A minibinder against bacterial cytidine deaminase

The binder covers a patch of bacterial cytidine deaminase formed by the target's first helix and the strands beside it, where nonpolar side chains lie among charged ones. All structures and effects on binding described here are computed, not measured, and may be mistaken.

Target sequence: MNTTLSFIKLASEIRVKAYAPYSRHRVGACLVTQDDHIFLGVNVENCSFPLGVCAERVAIYKAVSEGYLKFKKLVLVTGNEEISAPCGGCRQVIREFAPDLEIIVANPKNLYKTFFLKDLLPHAFSPESYLKGQDPSS

Starting binder sequence: SSSELLEEMMELFQKMLEAVKNKDEEAFKKAAEEMVEKDPDMENFAEIALEMFEDGKEKLLLSLIVIYMERMYFQNR

This is the structural model for those sequences.
């Protein structure tokens, strides 16, 4: 049994290491693999904004670089009191590996909301569609 | 922190890893308490680690300990 608050604490602690001098919006990520490995990430901005990388992508890329491709939970801590789902680009990156991923987003006061990727991106591009040349109905 | 403190903290992490392998809760608690006494900033780690130990989440706990060992070693060596 894992505890949501423990993962929120981990993400909150790492969040301070975010490189966000332009927006000052710092995000911490705690990614849990299917076989219970933890990967932490923070957002890394660039003055050329399209080159920036969000915290969840940093955590995912670290995990993939270590050979972990299956994920079961992603926990994000942001500085915003208002809780919102991950951005669309990050949803598509997550979909590549974990179409049913449980995503928890917490604010600075440890209040949180739970999202499921399948509900946020119901018509995502998928490896199956790309590889099979399937009819693009989404 | 000093080179001596880093070595003491690495020794405590190793004691925690060994306590997990031996399922020795008392040794684990003692190492965690000593770690917080030497570095109060480790309080959140120690709290989370003890919860994972008590809940039998061995894989998660080992992963967490390694993360903190590596972070502390390479950021303070």
């Amino acid at each position: 049994m894992n505890t949501t608050l423990s993962f929120i604490k981990l993400a909150s602690e790492i969040r301070v290491k975010a490189y966000a001098p332009y927006s000052r919006h710092r995000v911490g990520a705690c990614l849990v693999t299917q076989d219970d490995h933890i990967f932490l990430g923070v957002n890394v901005e660039n003055c050329s904004f399209p080159l920036g990388v969000c915290a969840e992508r940093v955590a995912i890329y670290k995990a993939v670089s270590e050979g972990y491709l299956k994920f079961k939970k992603l926990v994000l801590v942001t500085g915003n009191e208002e809780i919102s789902a991950p951005c669309g680009g990050c949803r598509q990156v997550i979909r590549e590996f974990a179409p049913d991923l449980e995503i928890i987003v917490a604010n600075p006061k440890n209040l949180y909301k739970t999202f499921f990727l399948k509900d946020l991106l119901p018509h995502a591009f998928s490896p199956e569609s790309y590889l099979k040349g399937q009819d693009p109905s989404s | 922190s000093s080179s001596e403190l880093l070595e003491e903290m690495m020794e405590l992490f190793q004691k925690m890893l060994e306590a997990v392998k031996n399922k020795d809760e008392e040794a684990f608690k003692k190492a965690a308490e000593e770690m917080v006494e030497k570095d109060p900033d480790m309080e959140n780690f120690a709290e989370i680690a003890l919860e994972m130990f008590e809940d039998g989440k061995e894989k998660l706990l080992l992963s967490l300990i390694v993360i903190y060992m590596e972070r502390m070693y390479f950021q303070n060596r």

The binder presents its third and fourth helices. On the third, E47 forms a salt bridge with target K9, E51 hydrogen-bonds to target S6, and I48 rests against target S6, K9 and L10. On the fourth, L60, L64, I67 and Y68 together cover target F7, L10, E13, D36 and I38. Every substitution is in the binder, and each variant is compared with the baseline, the best design up to that point.

1. N44→R, I48→N and L60→R give a large predicted loss. The variant cannot be placed reliably on the target. I48 and L60 cover nonpolar surface, including target L10, F7 and I38, which polar replacements probably suit poorly. N44 only grazes target E13 in the baseline.

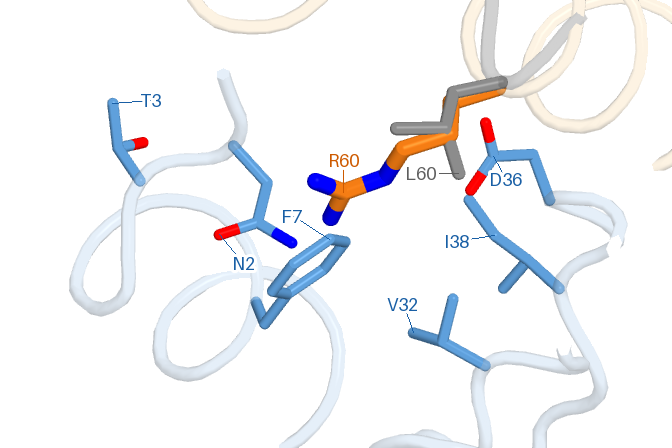
L60→R, overlaid on the earlier pose near target F7, D36 and I38, with the old side chain gray, the new one orange and target residues blue. Only one of the repeated predictions is pictured each time, with dashes for its possible hydrogen bonds; some don't hold up in repeat predictions, and the text doesn't count them.

2. With D55→G, K59→I and R71→V, the binder is predicted to bind much more weakly. Its position becomes uncertain, although all three original residues touch the target only lightly, R71 near target E13 and K17. Such faint contacts do not explain the result; glycine may destabilize the third helix.

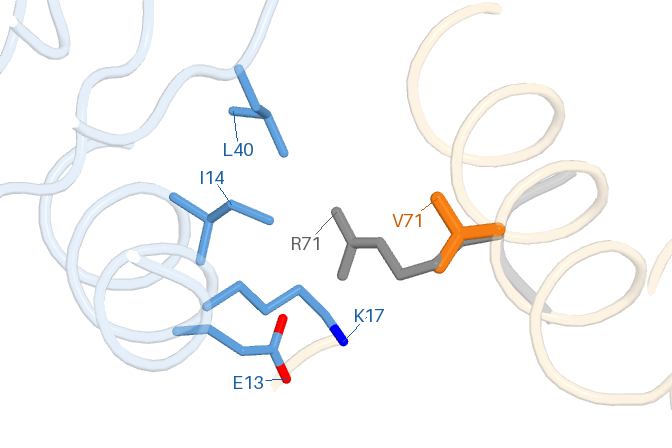
R71→V, overlaid on the earlier pose beside target E13, I14, K17 and L40.

3. F45→M, K57→E and Q75→E are predicted to strengthen binding, and this variant becomes the baseline. Q75 just reaches target K17, whereas E75 forms a salt bridge with it, a plausible source of the gain. Position 45 makes no lasting contact, and the loop residue E57 brings a like charge near target D36.

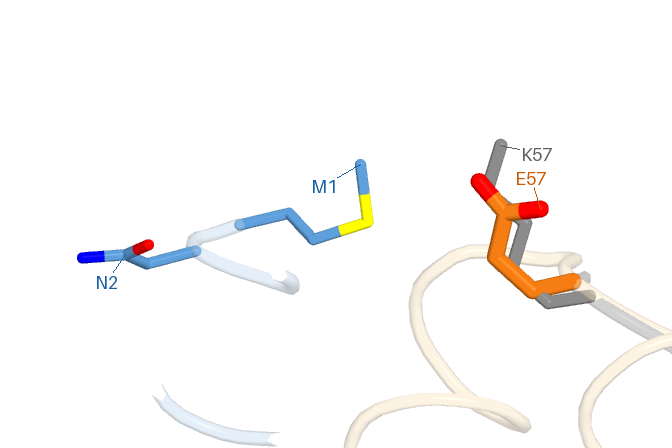
K57→E, with target M1 and N2.

4. The combination N44→I, I48→V and M52→F is computed to be favorable and is carried forward. I44 lies against target K9 and E13, and F52 against target S6 and F7, where their predecessors hardly engage the target. V48 keeps the isoleucine's partners. Binder E51 gains a salt bridge to target K9, while Y68 loses target L10. Fuller nonpolar coverage of the target helix probably helps.

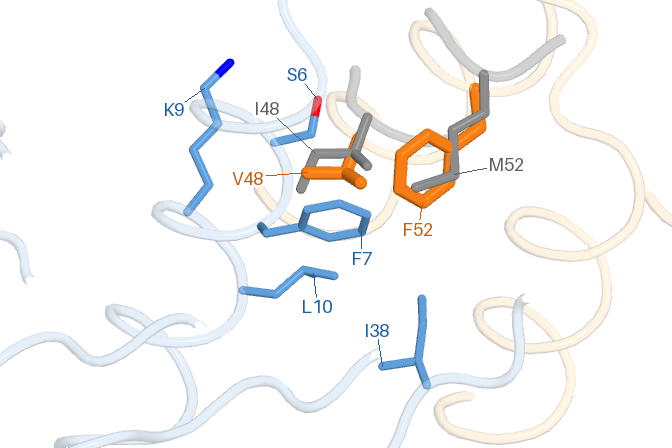
I48→V and M52→F, with target S6, F7, K9, L10 and I38.

5. A large predicted loss follows E47→L, L60→R and E75→Q. The salt bridges from positions 47 and 75 to target K9 and K17 disappear. R60 pairs with target D36, but gives up target I38 and approaches the like charge of target K72. Binder V48 and D55 also lose contacts. One new charge pair apparently cannot make up for all this.

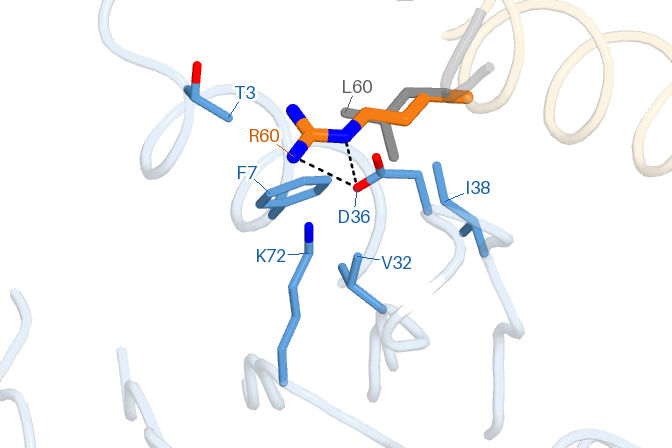
L60→R among target F7, D36, I38 and K72.

6. K59→Y, L60→N and I67→W are predicted to weaken binding greatly. No dependable arrangement of the complex emerges. In the baseline, K59 leans on target D36, while L60 and I67 both touch target I38. Asparagine may be too short and polar for this patch, and tryptophan too bulky.

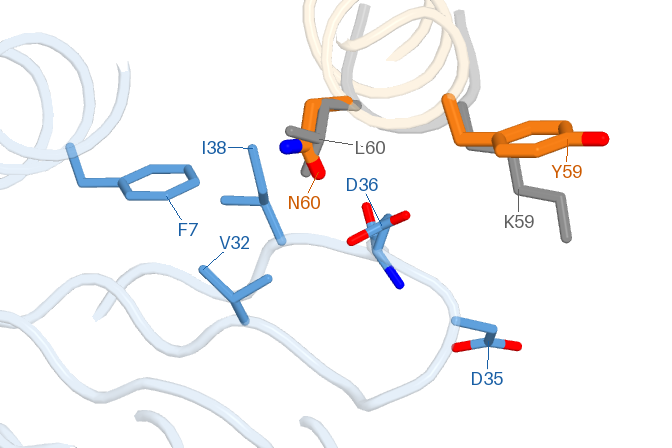
L60→N and K59→Y, with target F7, D35, D36 and I38.

7. Together, E57→W, K59→P, L60→N and Y68→P are computed to be highly unfavorable. The binder's placement is again unresolved. The changes remove L60's nonpolar side chain and the hydroxyl through which Y68 bonds to target E13. They also put two prolines, which lack a backbone NH, into the fourth helix and may distort it.

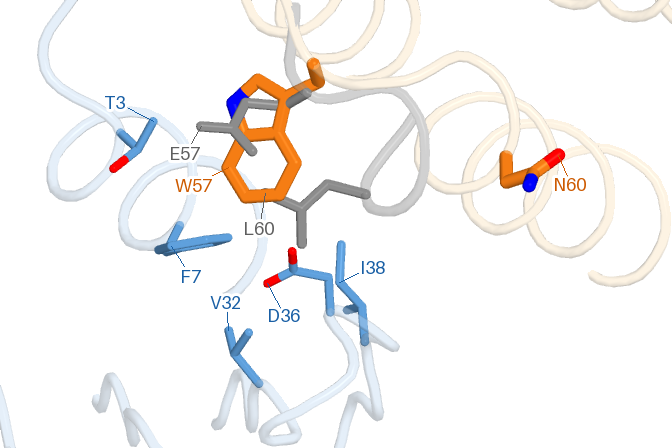
L60→N and E57→W, overlaid on the earlier pose near target F7, D36 and I38.

8. The variant with F52→Y, K59→H, L60→N and R71→N is predicted to bind far more weakly. There is no trustworthy complex to inspect. Both residues covering target F7, at 52 and 60, become more polar, and asparagine cannot maintain the salt bridge that R71 makes with target E13 in the baseline. Either could matter.

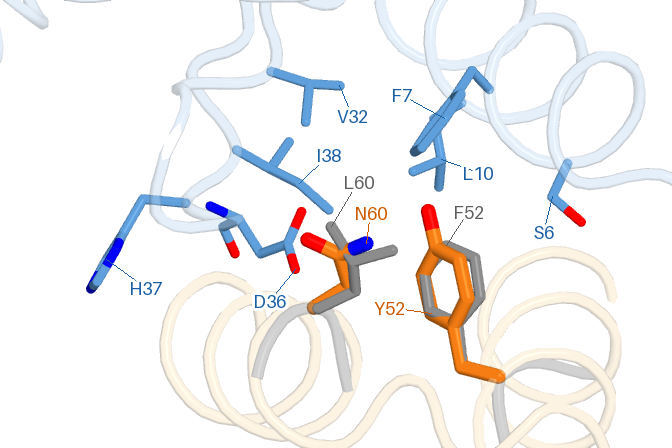
L60→N and F52→Y, overlaid on the earlier pose near target S6, F7 and I38.

9. M35→A, V66→E, I67→V and F74→N bring a predicted gain and enter the baseline. Only position 67 contacts the target steadily, moving from target I38 to L40 as its side chain shortens. Binder R71 loses its contact with target K17. These shifts do not clearly explain the gain, which could also involve the binder's own fold.

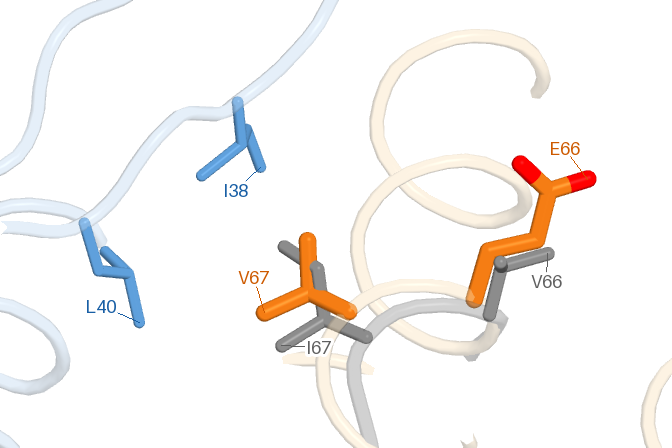
I67→V and V66→E, with target I38 and L40.

10. E11→P, Q14→E and E33→K leave predicted binding essentially unchanged, so the baseline stays. These positions, in the binder's first two helices, have no persistent target contact before or after, which fits the neutral result.

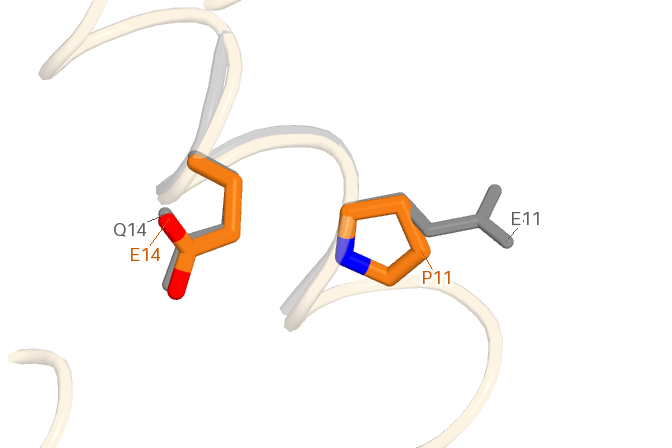
E11→P and Q14→E, with no target residue near enough to draw.

11. For V48→F, D55→E and V67→F, the result is a large predicted loss. The variant has no well-defined position on the target. The valines sit against target S6, K9, L10 and L40, where aromatic rings may not fit. Lengthening D55 could also disturb its contact with target M1.

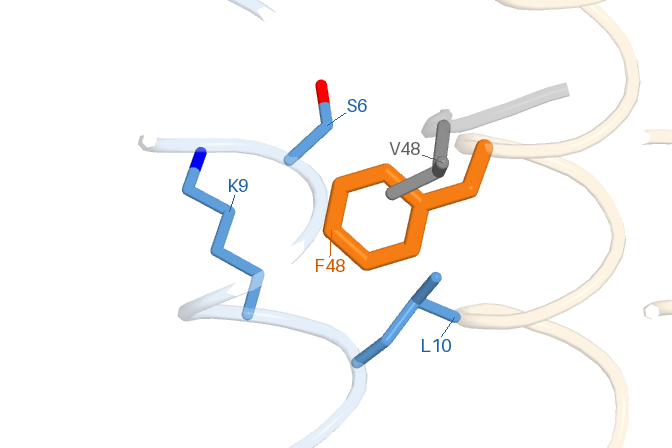
V48→F beside target S6, K9 and L10.

12. With F28→L, Y68→F and M69→K, the binder is predicted to bind more tightly, and the baseline takes all three. Position 68 gives up its hydrogen bond to target E13, but the ring still lies against that residue and regains target L10. Nonpolar contact may be worth more here than the hydroxyl, though the other two changes, neither in steady target contact, could contribute.

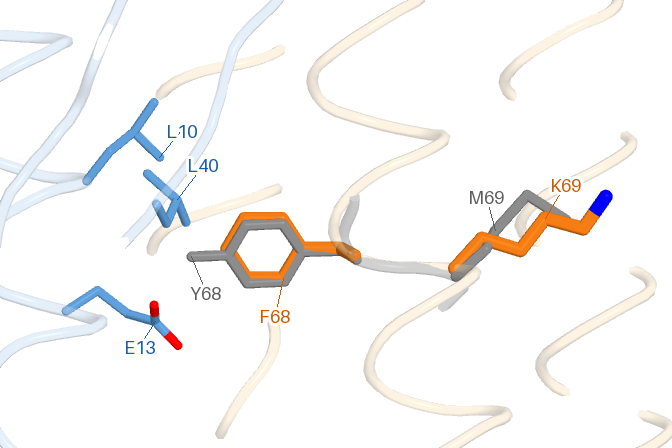
Y68→F and M69→K, with target L10, E13 and L40.

13. E47→A, F68→D and R71→L are predicted to weaken binding sharply. A47 loses the salt bridge to target K9, and D68 no longer contacts target L10 or E13. R71 bridges to target E13 and lies along I14 and K17, whereas L71 retains only I14. Losing two charge pairs and an aromatic contact plausibly accounts for the drop.

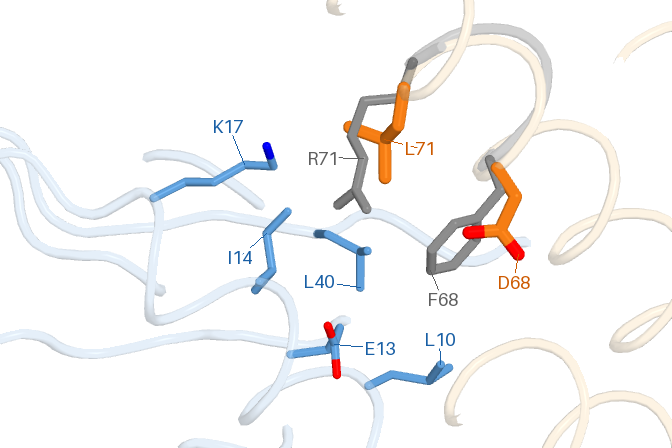
R71→L and F68→D, with target L10, E13, I14 and K17.

14. A large predicted loss accompanies E57→W, L64→I and R71→L. The model cannot settle where the binder sits. Removing E57's charge near target D36 might seem helpful, but the bridge from R71 to target E13 goes too, and isoleucine's earlier branch point may fit target L10 less well than L64 does.

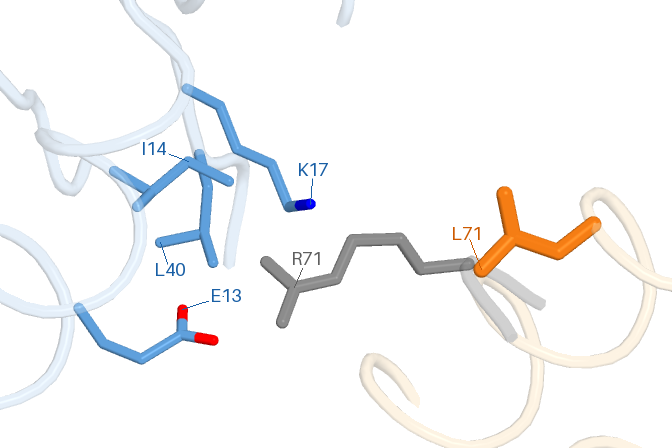
R71→L, overlaid on the earlier pose beside target E13, I14 and K17.

15. The set L64→F, R71→Y and E75→M is computed to be strongly unfavorable. The modelled complex is too uncertain to read new contacts from. Neutral residues at 71 and 75 cannot preserve the salt bridges to target E13 and K17, and F64 may crowd target L10.

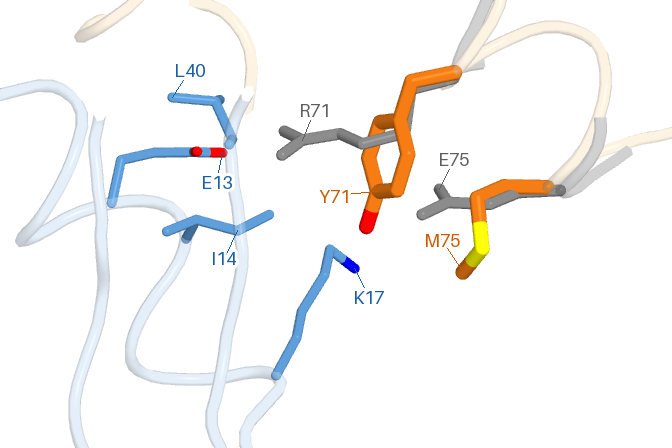
R71→Y and E75→M, overlaid on the earlier pose near target E13 and K17.

16. With I44→K, E47→W and F52→S, the binder is predicted to bind much more weakly. It finds no reliable placement. Target K9 loses its partner E47, and the I44 beside it becomes a potentially repulsive lysine. Serine is probably too small to cover target S6 and F7 as F52 does.

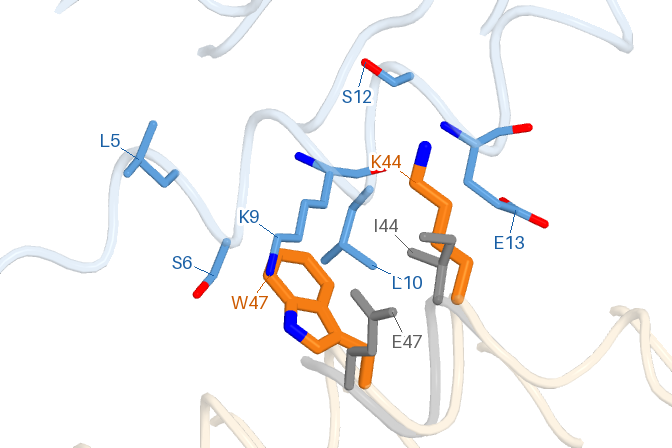
I44→K and E47→W, overlaid on the earlier pose near target S6, K9 and E13.

The best design is variant 12, which also carries the substitutions of variants 3, 4 and 9. It is predicted to bind much more tightly than the starting binder, and its interface is modelled with confidence.

Final binder sequence: SSSELLEEMMELFQKMLEAVKNKDEEALKKAAEEAVEKDPDMEIMAEVALEFFEDGEEKLLLSLIEVFKERMYNENR

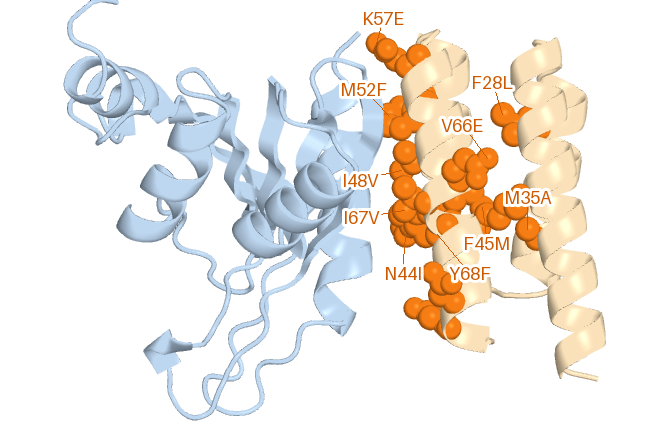
The final complex, with the target pale blue, the binder pale orange and side chains that differ from the start as orange spheres.

Because substitutions always come in groups, each position's preference is an inference. The predictions favor a nonpolar center: binder L60 over target F7 and I38, L64 on target L10, compact valines at 48 and 67, I44 along target K9 and E13, and phenylalanines at 52 and 68 against the target helix. Around it they favor complementary charges, with binder E47 and E51 facing target K9, R71 facing target E13, and E75 facing target K17. Binder S63 keeps a hydrogen bond to the backbone of target I38, though no variant tests it. The changes to avoid, on these predictions, are polar replacements for L60, aromatic bulk at 48, 64 or 67, small polar residues at 52 or 68, prolines in the fourth helix, and loss of the charges at 47, 71 and 75.